# Mutating a nanobody against ribosomal protein uL23

The target is large ribosomal subunit protein uL23 from a Candidatus Woesearchaeota archaeon: MNPYEILNFPKTTEKAIRIMDSENKLVFSVKRTAKKPEIKKAVETAFKVKVERVRTLITPQGEKKAYITLTKDTPAMDLASDLGIM

The starting binder is a 120-residue nanobody: EVQLAESGGGLVEPGGSLRLSCAASGRTSGIIIMGWGRQAPGKQRELVATIFRGGRILYVDSVKGRFTISRDNAKNTVYLQMNSLKPEDTAVYYCNAVTILGGAGQERSWGQGTQVTVSS

A model of the two together, with the target as the first chain:
């Protein structure tokens, strides 16, 4: 799996930061064509974490965002700190 | 705005090495990602190596073990050490950065590119 075919960058909006803490989720911009199983594998491969669930939406601007729920063994805030977005 | 300046490209024989540099200037305090992409003739640009502000590093599979990204935080500069170069590595290499713009915005910026040619 090549994460660069799937992941663009993490989102660091106030909403994205809030749900890291409250819902154990990270938000990523992803390739428009990326499917949920591919996103799960890309995140797990890139960051060596376990993903519980992926949800996606496409914004009016055409950006695909992925809401990535991590298992409770992997606090989203810890990964965000490791990436330098917290 | 962030300005990115690449250097270090050139012509090299297969098996050779090159070291690319990219200096960031301007509003650098919001940079969360720096890295390298490349575009070969007739192909789409692809990301090659990424370093996150927190220090996490990612590579595309085709360069793992051959390329090493590093960073000098004091100079806002990233480097790409490219060893064991192959003809398929021939491309224009672009530095890039992802910057927090405040509010909801984030933006990826690209440099002008530096040509790397691997040919016997």
């Amino acid at each position: 799996m090549n994460p660069y075919e799937i992941l663009n960058f993490p989102k660091t909006t106030e909403k994205a930061i809030r749900i890291m803490d409250s819902e154990n989720k990270l938000v990523f911009s992803v390739k428009r064509t990326a499917k949920k199983p591919e996103i799960k594998k890309a995140v797990e491969t890139a960051f060596k974490v376990k993903v519980e669930r992926v949800r996606t939406l496409i914004t009016p601007q055409g950006e695909k965002k992925a809401y990535i729920t991590l298992t409770k063994d992997t606090p989203a805030m810890d990964l965000a700190s490791d990436l330098g977005i917290m | 705005e962030v300005q990115l300046a690449e250097s270090g490209g050139g012509l090299v024989e297969p098996g050779g090495s090159l070291r690319l540099s990219c200096a960031a200037s301007g509003r650098t305090s919001g940079i969360i990602i720096m890295g390298w992409g490349r575009q070969a003739p007739g192909k789409q640009r692809e990301l090659v190596a990424t370093i996150f502000r927190g220090g996490r590093i990612l590579y595309v599979d085709s360069v793992k073990g051959r390329f090493t990204i590093s960073r000098d935080n004091a100079k806002n500069t990233v480097y790409l050490q490219m060893n064991s170069l192959k003809p398929e590595d021939t491309a224009v290499y672009y530095c890039n950065a992802v910057t927090i713009l405040g509010g909801a915005g984030q933006e990826r910026s690209w440099g002008q590119g530096t040509q790397v040619t691997v040919s016997s």

The site on the target combines aromatic and hydrophobic residues (Tyr4, Phe9, Pro10, Phe47, Leu83, Ile85) with polar and charged ones (Asn8, Lys11, Thr12, Asp82). Numbering runs sequentially along each chain and follows no antibody scheme. Every structure and outcome here comes from prediction, with nothing measured. Each design adds one binder mutation to the template, the best design so far, and is ranked against it.

1. Q: What happens with glutamate in place of Ile32, in CDR1? A: The design ranks far lower. Ile32 rests against the target's Ile85, whereas the mutant cannot be placed reliably on the target. A charge probably suits this hydrophobic contact poorly.

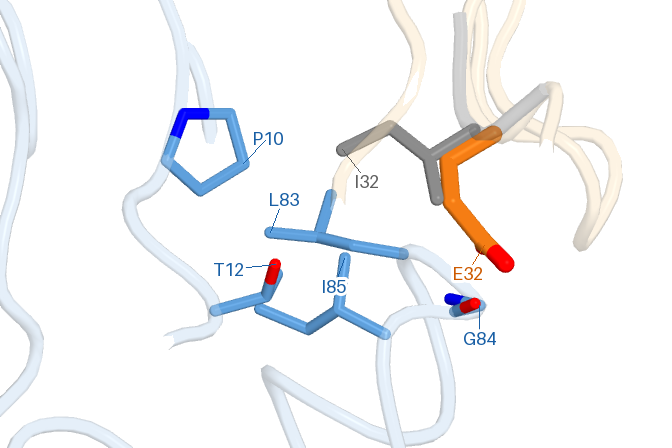
Glutamate (orange) in place of Ile32 (gray), overlaid on the template's pose, with target residues including Thr12 and Ile85 in blue. Dashes in these pictures mark polar contacts in a single prediction; some don't hold up in repeat predictions, and the text doesn't count them.

2. Q: How does glutamine fare in place of Arg108, in CDR3? A: It ranks lower. The arginine hydrogen-bonds to the backbone of target Asn8. Glutamine may be too short to do so, though its design's pose is too uncertain to tell.

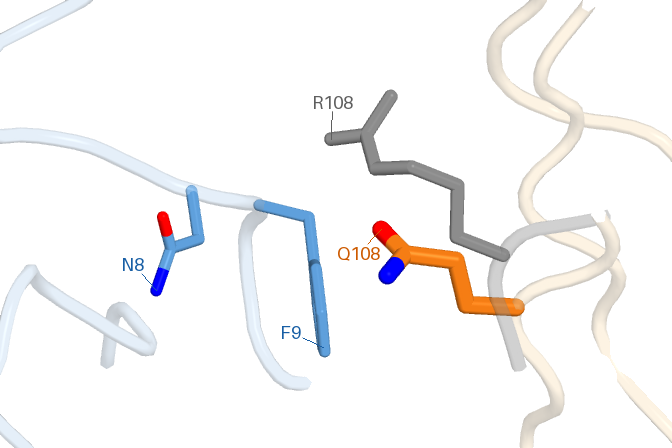
Glutamine in place of Arg108, with target Asn8 and Phe9.

3. Q: What about leucine in place of Ile33, in CDR1? A: This design ranks higher and becomes the template. Isoleucine lies against target Phe9, while leucine only grazes Phe9 and Pro10, so the contacts do not explain the gain.

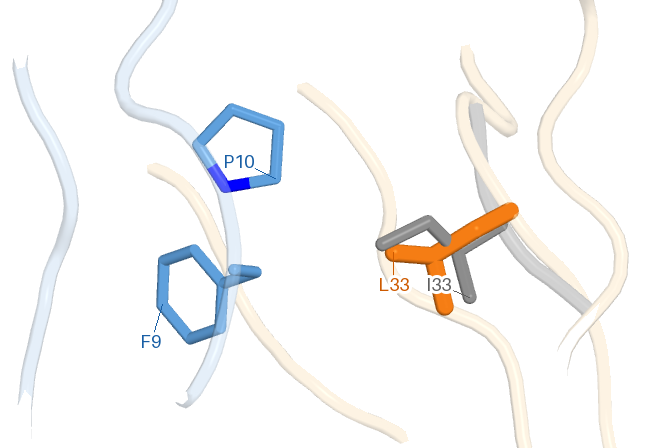
Leucine in place of Ile33, with target Phe9 and Pro10.

4. Q: What does glutamate do in place of Gln106, in CDR3? A: The design ranks higher, and the mutation is carried forward. Like glutamine, glutamate sits against target Phe9 and Lys11 and hydrogen-bonds to the side chain and backbone of Thr12. It gives up packing against Thr12 and a bond to the Pro10 backbone, but gains a salt bridge with Lys11. That charge pairing, from a side chain of nearly the same shape, likely outweighs the losses.

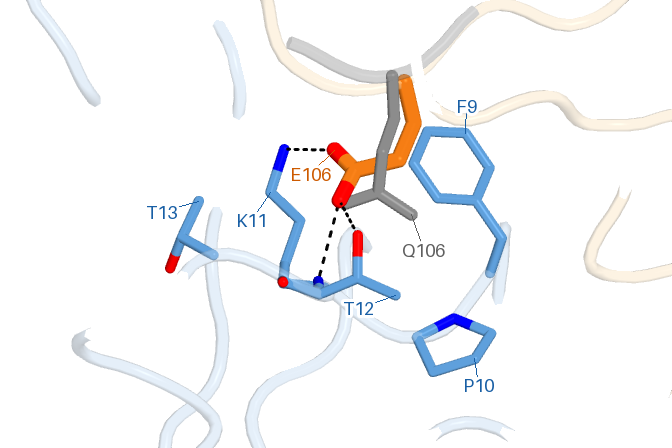
Glutamate in place of Gln106, with the target stretch from Phe9 to Thr13.

5. Q: How does tyrosine compare in place of Phe52, in CDR2? A: The two rank about level, and the template keeps phenylalanine. Either ring nestles against target Pro10, Phe47 and Leu83, so the added hydroxyl seems to matter little.

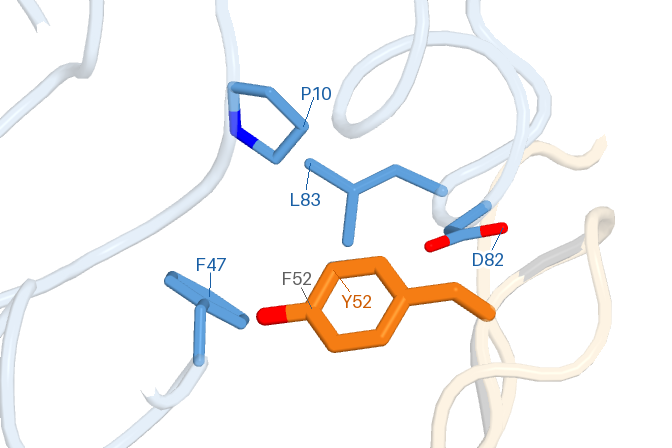
Tyrosine in place of Phe52, with target Pro10, Phe47 and Leu83.

6. Q: What follows from valine in place of Leu33, in CDR1? A: The design ranks far lower. Leucine brushes target Phe9 and Pro10, and the shorter valine brushes only Pro10. Reach may matter, although so faint a contact hardly explains so large a drop.

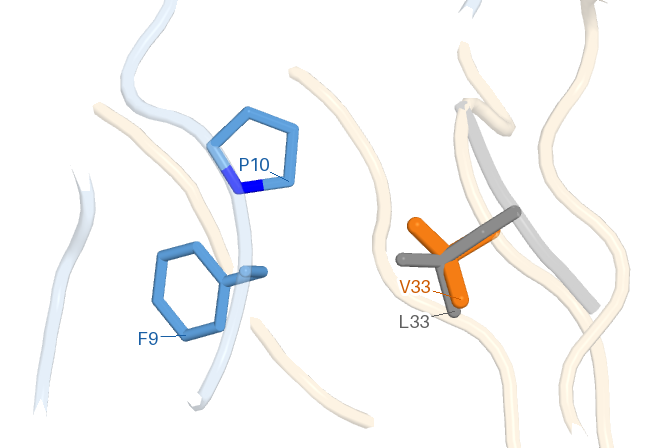
Valine in place of Leu33, with target Phe9 and Pro10.

7. Q: And asparagine in place of Leu33? A: This ranks far lower too. Asparagine keeps both light contacts, with target Phe9 and Pro10, so they cannot explain the result. It is close to leucine in size but polar, which suggests that the position favors a hydrophobic side chain.

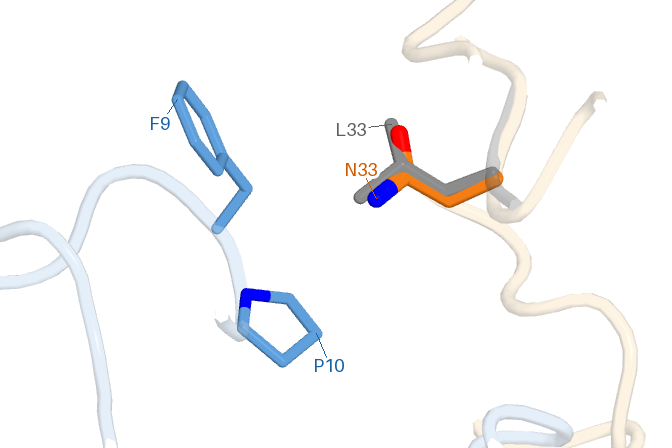
Asparagine in place of Leu33, with target Phe9 and Pro10.

8. Q: What happens with lysine in place of Arg56, in CDR2? A: The design ranks lower. Lysine still lies against target Phe47 and Leu83, but loses the salt bridge with Asp82 and the hydrogen bonds to the Phe47 and Asp82 backbones. Binder Val60 also shifts from target Tyr4 to Asn2. Positive charge alone seems insufficient without arginine's longer reach and forked set of hydrogen-bond donors.

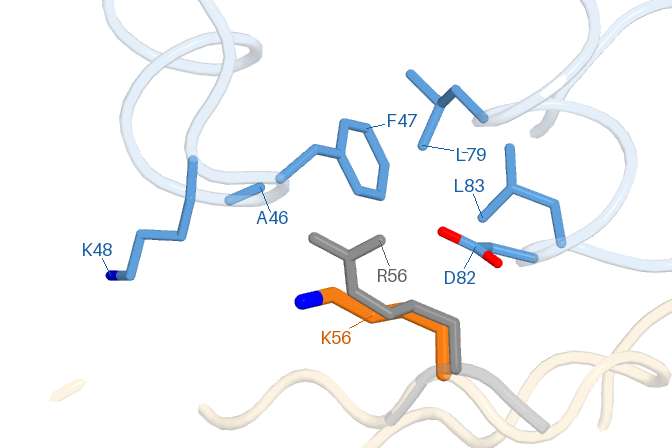
Lysine in place of Arg56, with target Phe47, Asp82 and Leu83.

9. Q: How does leucine fare in place of Gly54, in CDR2? A: It ranks far lower. Glycine makes a backbone-to-backbone hydrogen bond with target Leu83. Leucine presses against Asp82, Leu83 and Gly84 but loses that bond, and binder Val60 leaves target Tyr4. The added bulk probably holds the two backbones apart.

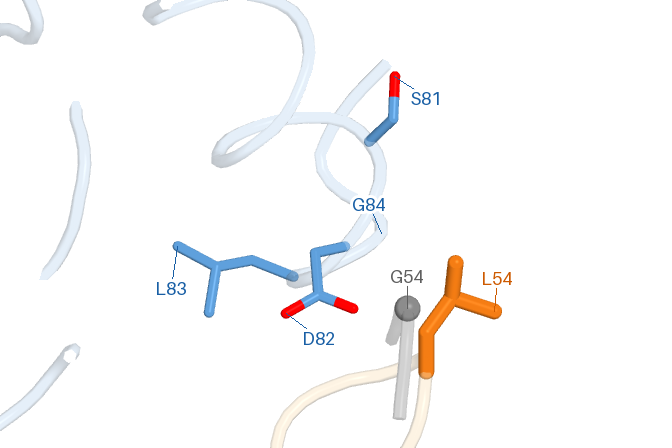
Leucine in place of Gly54, with target Ser81 to Gly84.

10. Q: What about glutamine in place of Arg53, in CDR2? A: Lower is where this design ranks. The backbone bond with target Leu83 survives, but arginine's packing against Gly84 and its hydrogen bond to that residue's backbone both disappear. The longer side chain appears to supply a second point of attachment.

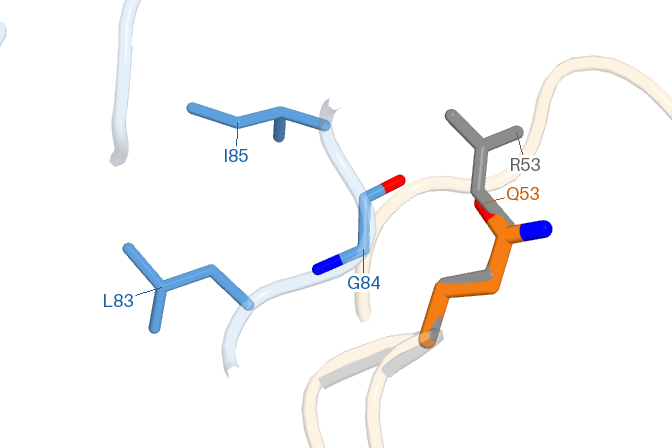
Glutamine in place of Arg53, with target Leu83, Gly84 and Ile85.

11. Q: What does asparagine do in place of Gly54? A: The design ranks far lower. Where glycine pairs with the backbone of target Leu83, the mutant yields no dependable pose. Asparagine can often stand in for glycine in turns, but here even a modest side chain may be too much.

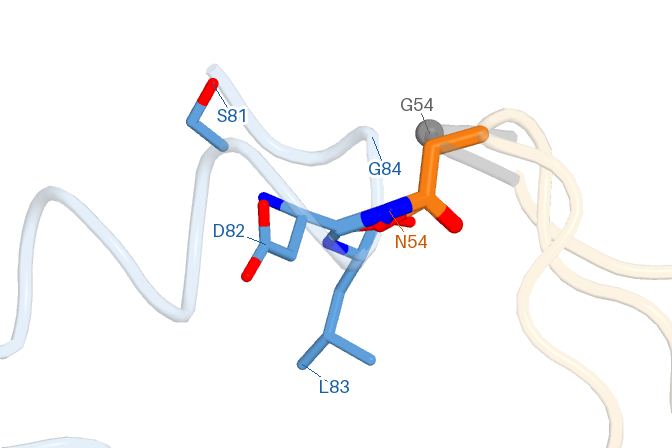
Asparagine in place of Gly54, with target Ser81 to Gly84.

12. Q: How does glutamine in place of Arg108 fare now that the template carries Leu33 and Glu106? A: It ranks far lower. The hydrogen bond to the backbone of target Asn8 is gone, and glutamine finds no lasting contact of its own. This supports the idea that arginine's reach matters here.

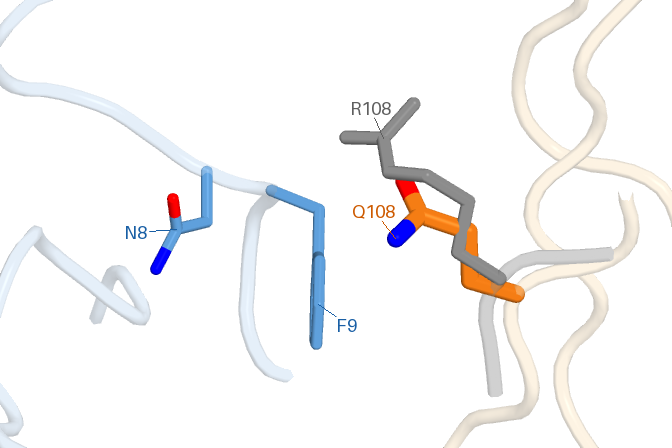
Glutamine in place of Arg108, beside target Asn8 and Phe9.

13. Q: What follows from tyrosine in place of Gly54? A: The design ranks far lower. The template has its backbone bond to target Leu83, while the mutant's placement is uncertain. With aliphatic, polar and aromatic replacements all faring badly, the loop likely needs glycine's small size or its backbone flexibility.

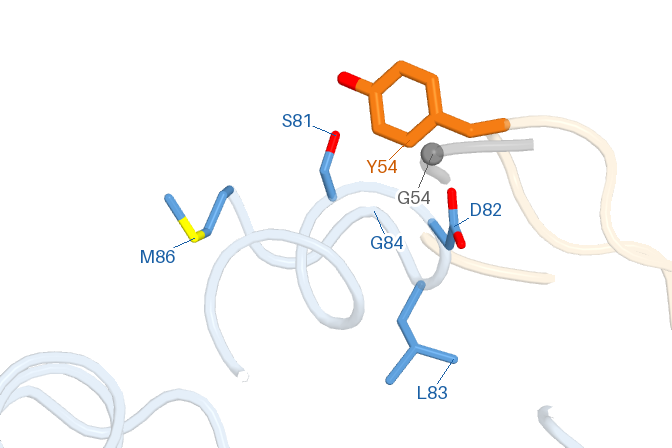
Tyrosine in place of Gly54, with target Ser81 to Gly84 and Met86.

14. Q: What happens with arginine in place of Leu33? A: This ranks far lower. Leucine lightly touches target Phe9 and Pro10, and with arginine no trustworthy pose emerges. A long, charged side chain is plausibly a poor match for these nonpolar neighbors.

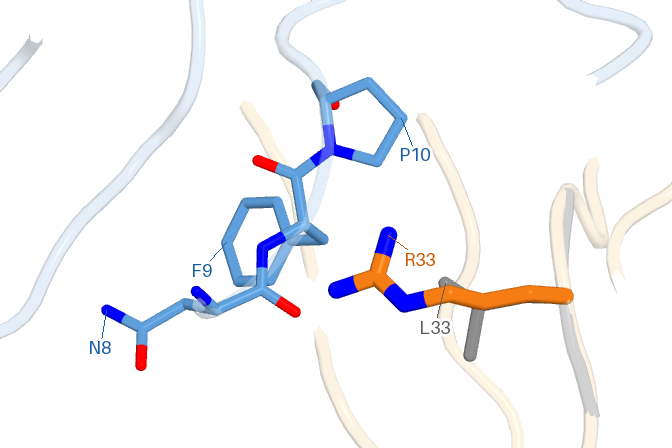
Arginine in place of Leu33, overlaid on the template's pose, with target Asn8, Phe9 and Pro10.

15. Q: How does tyrosine compare in place of Leu58, in CDR2? A: The design ranks far lower. Leucine touches target Ala46 and makes a backbone hydrogen bond to Tyr4. Tyrosine lies against target Pro3, Tyr4 and Ala46, but that bond is lost, as are the hydrogen bonds and packing between binder Thr50 and Tyr4. The larger ring seems to gain its contacts by disrupting the network around Tyr4.

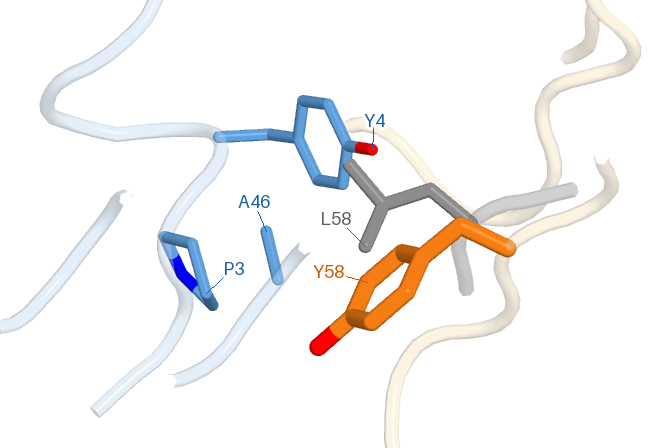
Tyrosine in place of Leu58, with target Pro3, Tyr4 and Ala46.

16. Q: What about aspartate in place of Ile100, in CDR3? A: It ranks higher and joins the template. Isoleucine simply rests against target Thr12, while aspartate keeps that contact and adds a hydrogen bond. Giving the threonine hydroxyl a partner probably helps, even though binder Glu106 now lies near the similarly charged target Glu63.

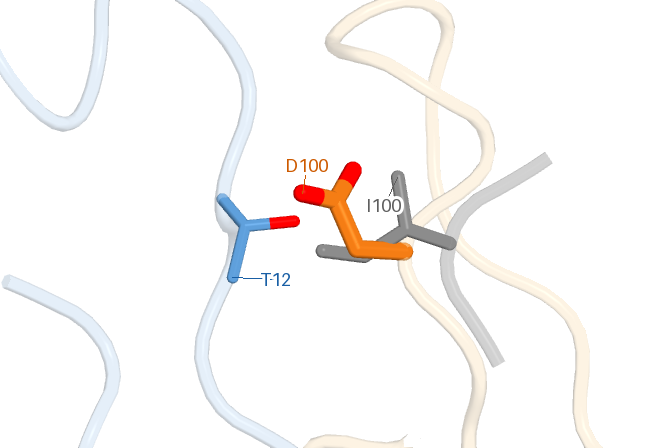
Aspartate in place of Ile100, with target Thr12.

Design 16 is the best overall, with leucine in place of Ile33, glutamate in place of Gln106 and aspartate in place of Ile100. It ranks far higher than the starting nanobody, and its interface is predicted with confidence.

Its sequence is: EVQLAESGGGLVEPGGSLRLSCAASGRTSGIILMGWGRQAPGKQRELVATIFRGGRILYVDSVKGRFTISRDNAKNTVYLQMNSLKPEDTAVYYCNAVTDLGGAGEERSWGQGTQVTVSS

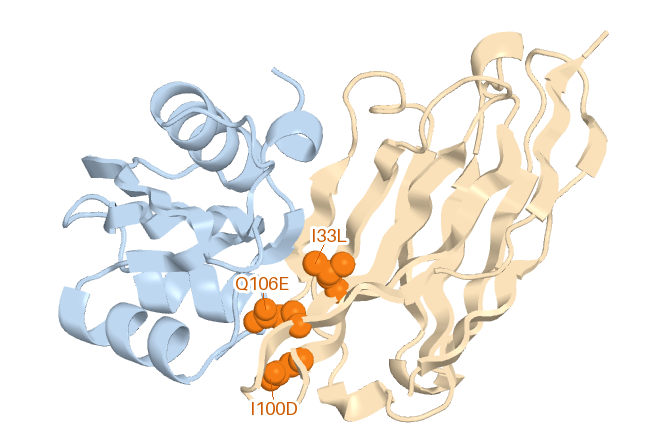
The whole final complex, with the target pale blue, the binder pale orange and the mutated side chains Leu33, Asp100 and Glu106 as orange spheres.

The predictions favor a binder that meets this target's nonpolar patches with hydrophobic side chains of the right size. Binder Ile32 covers target Ile85, and a phenylalanine or tyrosine ring at 52 covers target Pro10, Phe47 and Leu83. Leucine is the best residue tried at 33, and binder Leu58 and Thr50 together hold target Tyr4.

For polar contacts, the predictions favor acidic residues in CDR3, with Glu106 facing target Lys11 and Asp100 facing target Thr12. They also favor arginines at binder positions 53, 56 and 108, which reach the target backbone at Gly84, Phe47 and Asn8 respectively, with Arg56 also pairing with target Asp82.

In the binder, they argue against a side chain at 54, a negative charge at 32, smaller or polar residues at 33, a bulky ring at 58 and shorter substitutes for the three arginines. Extra packing that costs existing hydrogen bonds is predicted to be a poor trade at this site.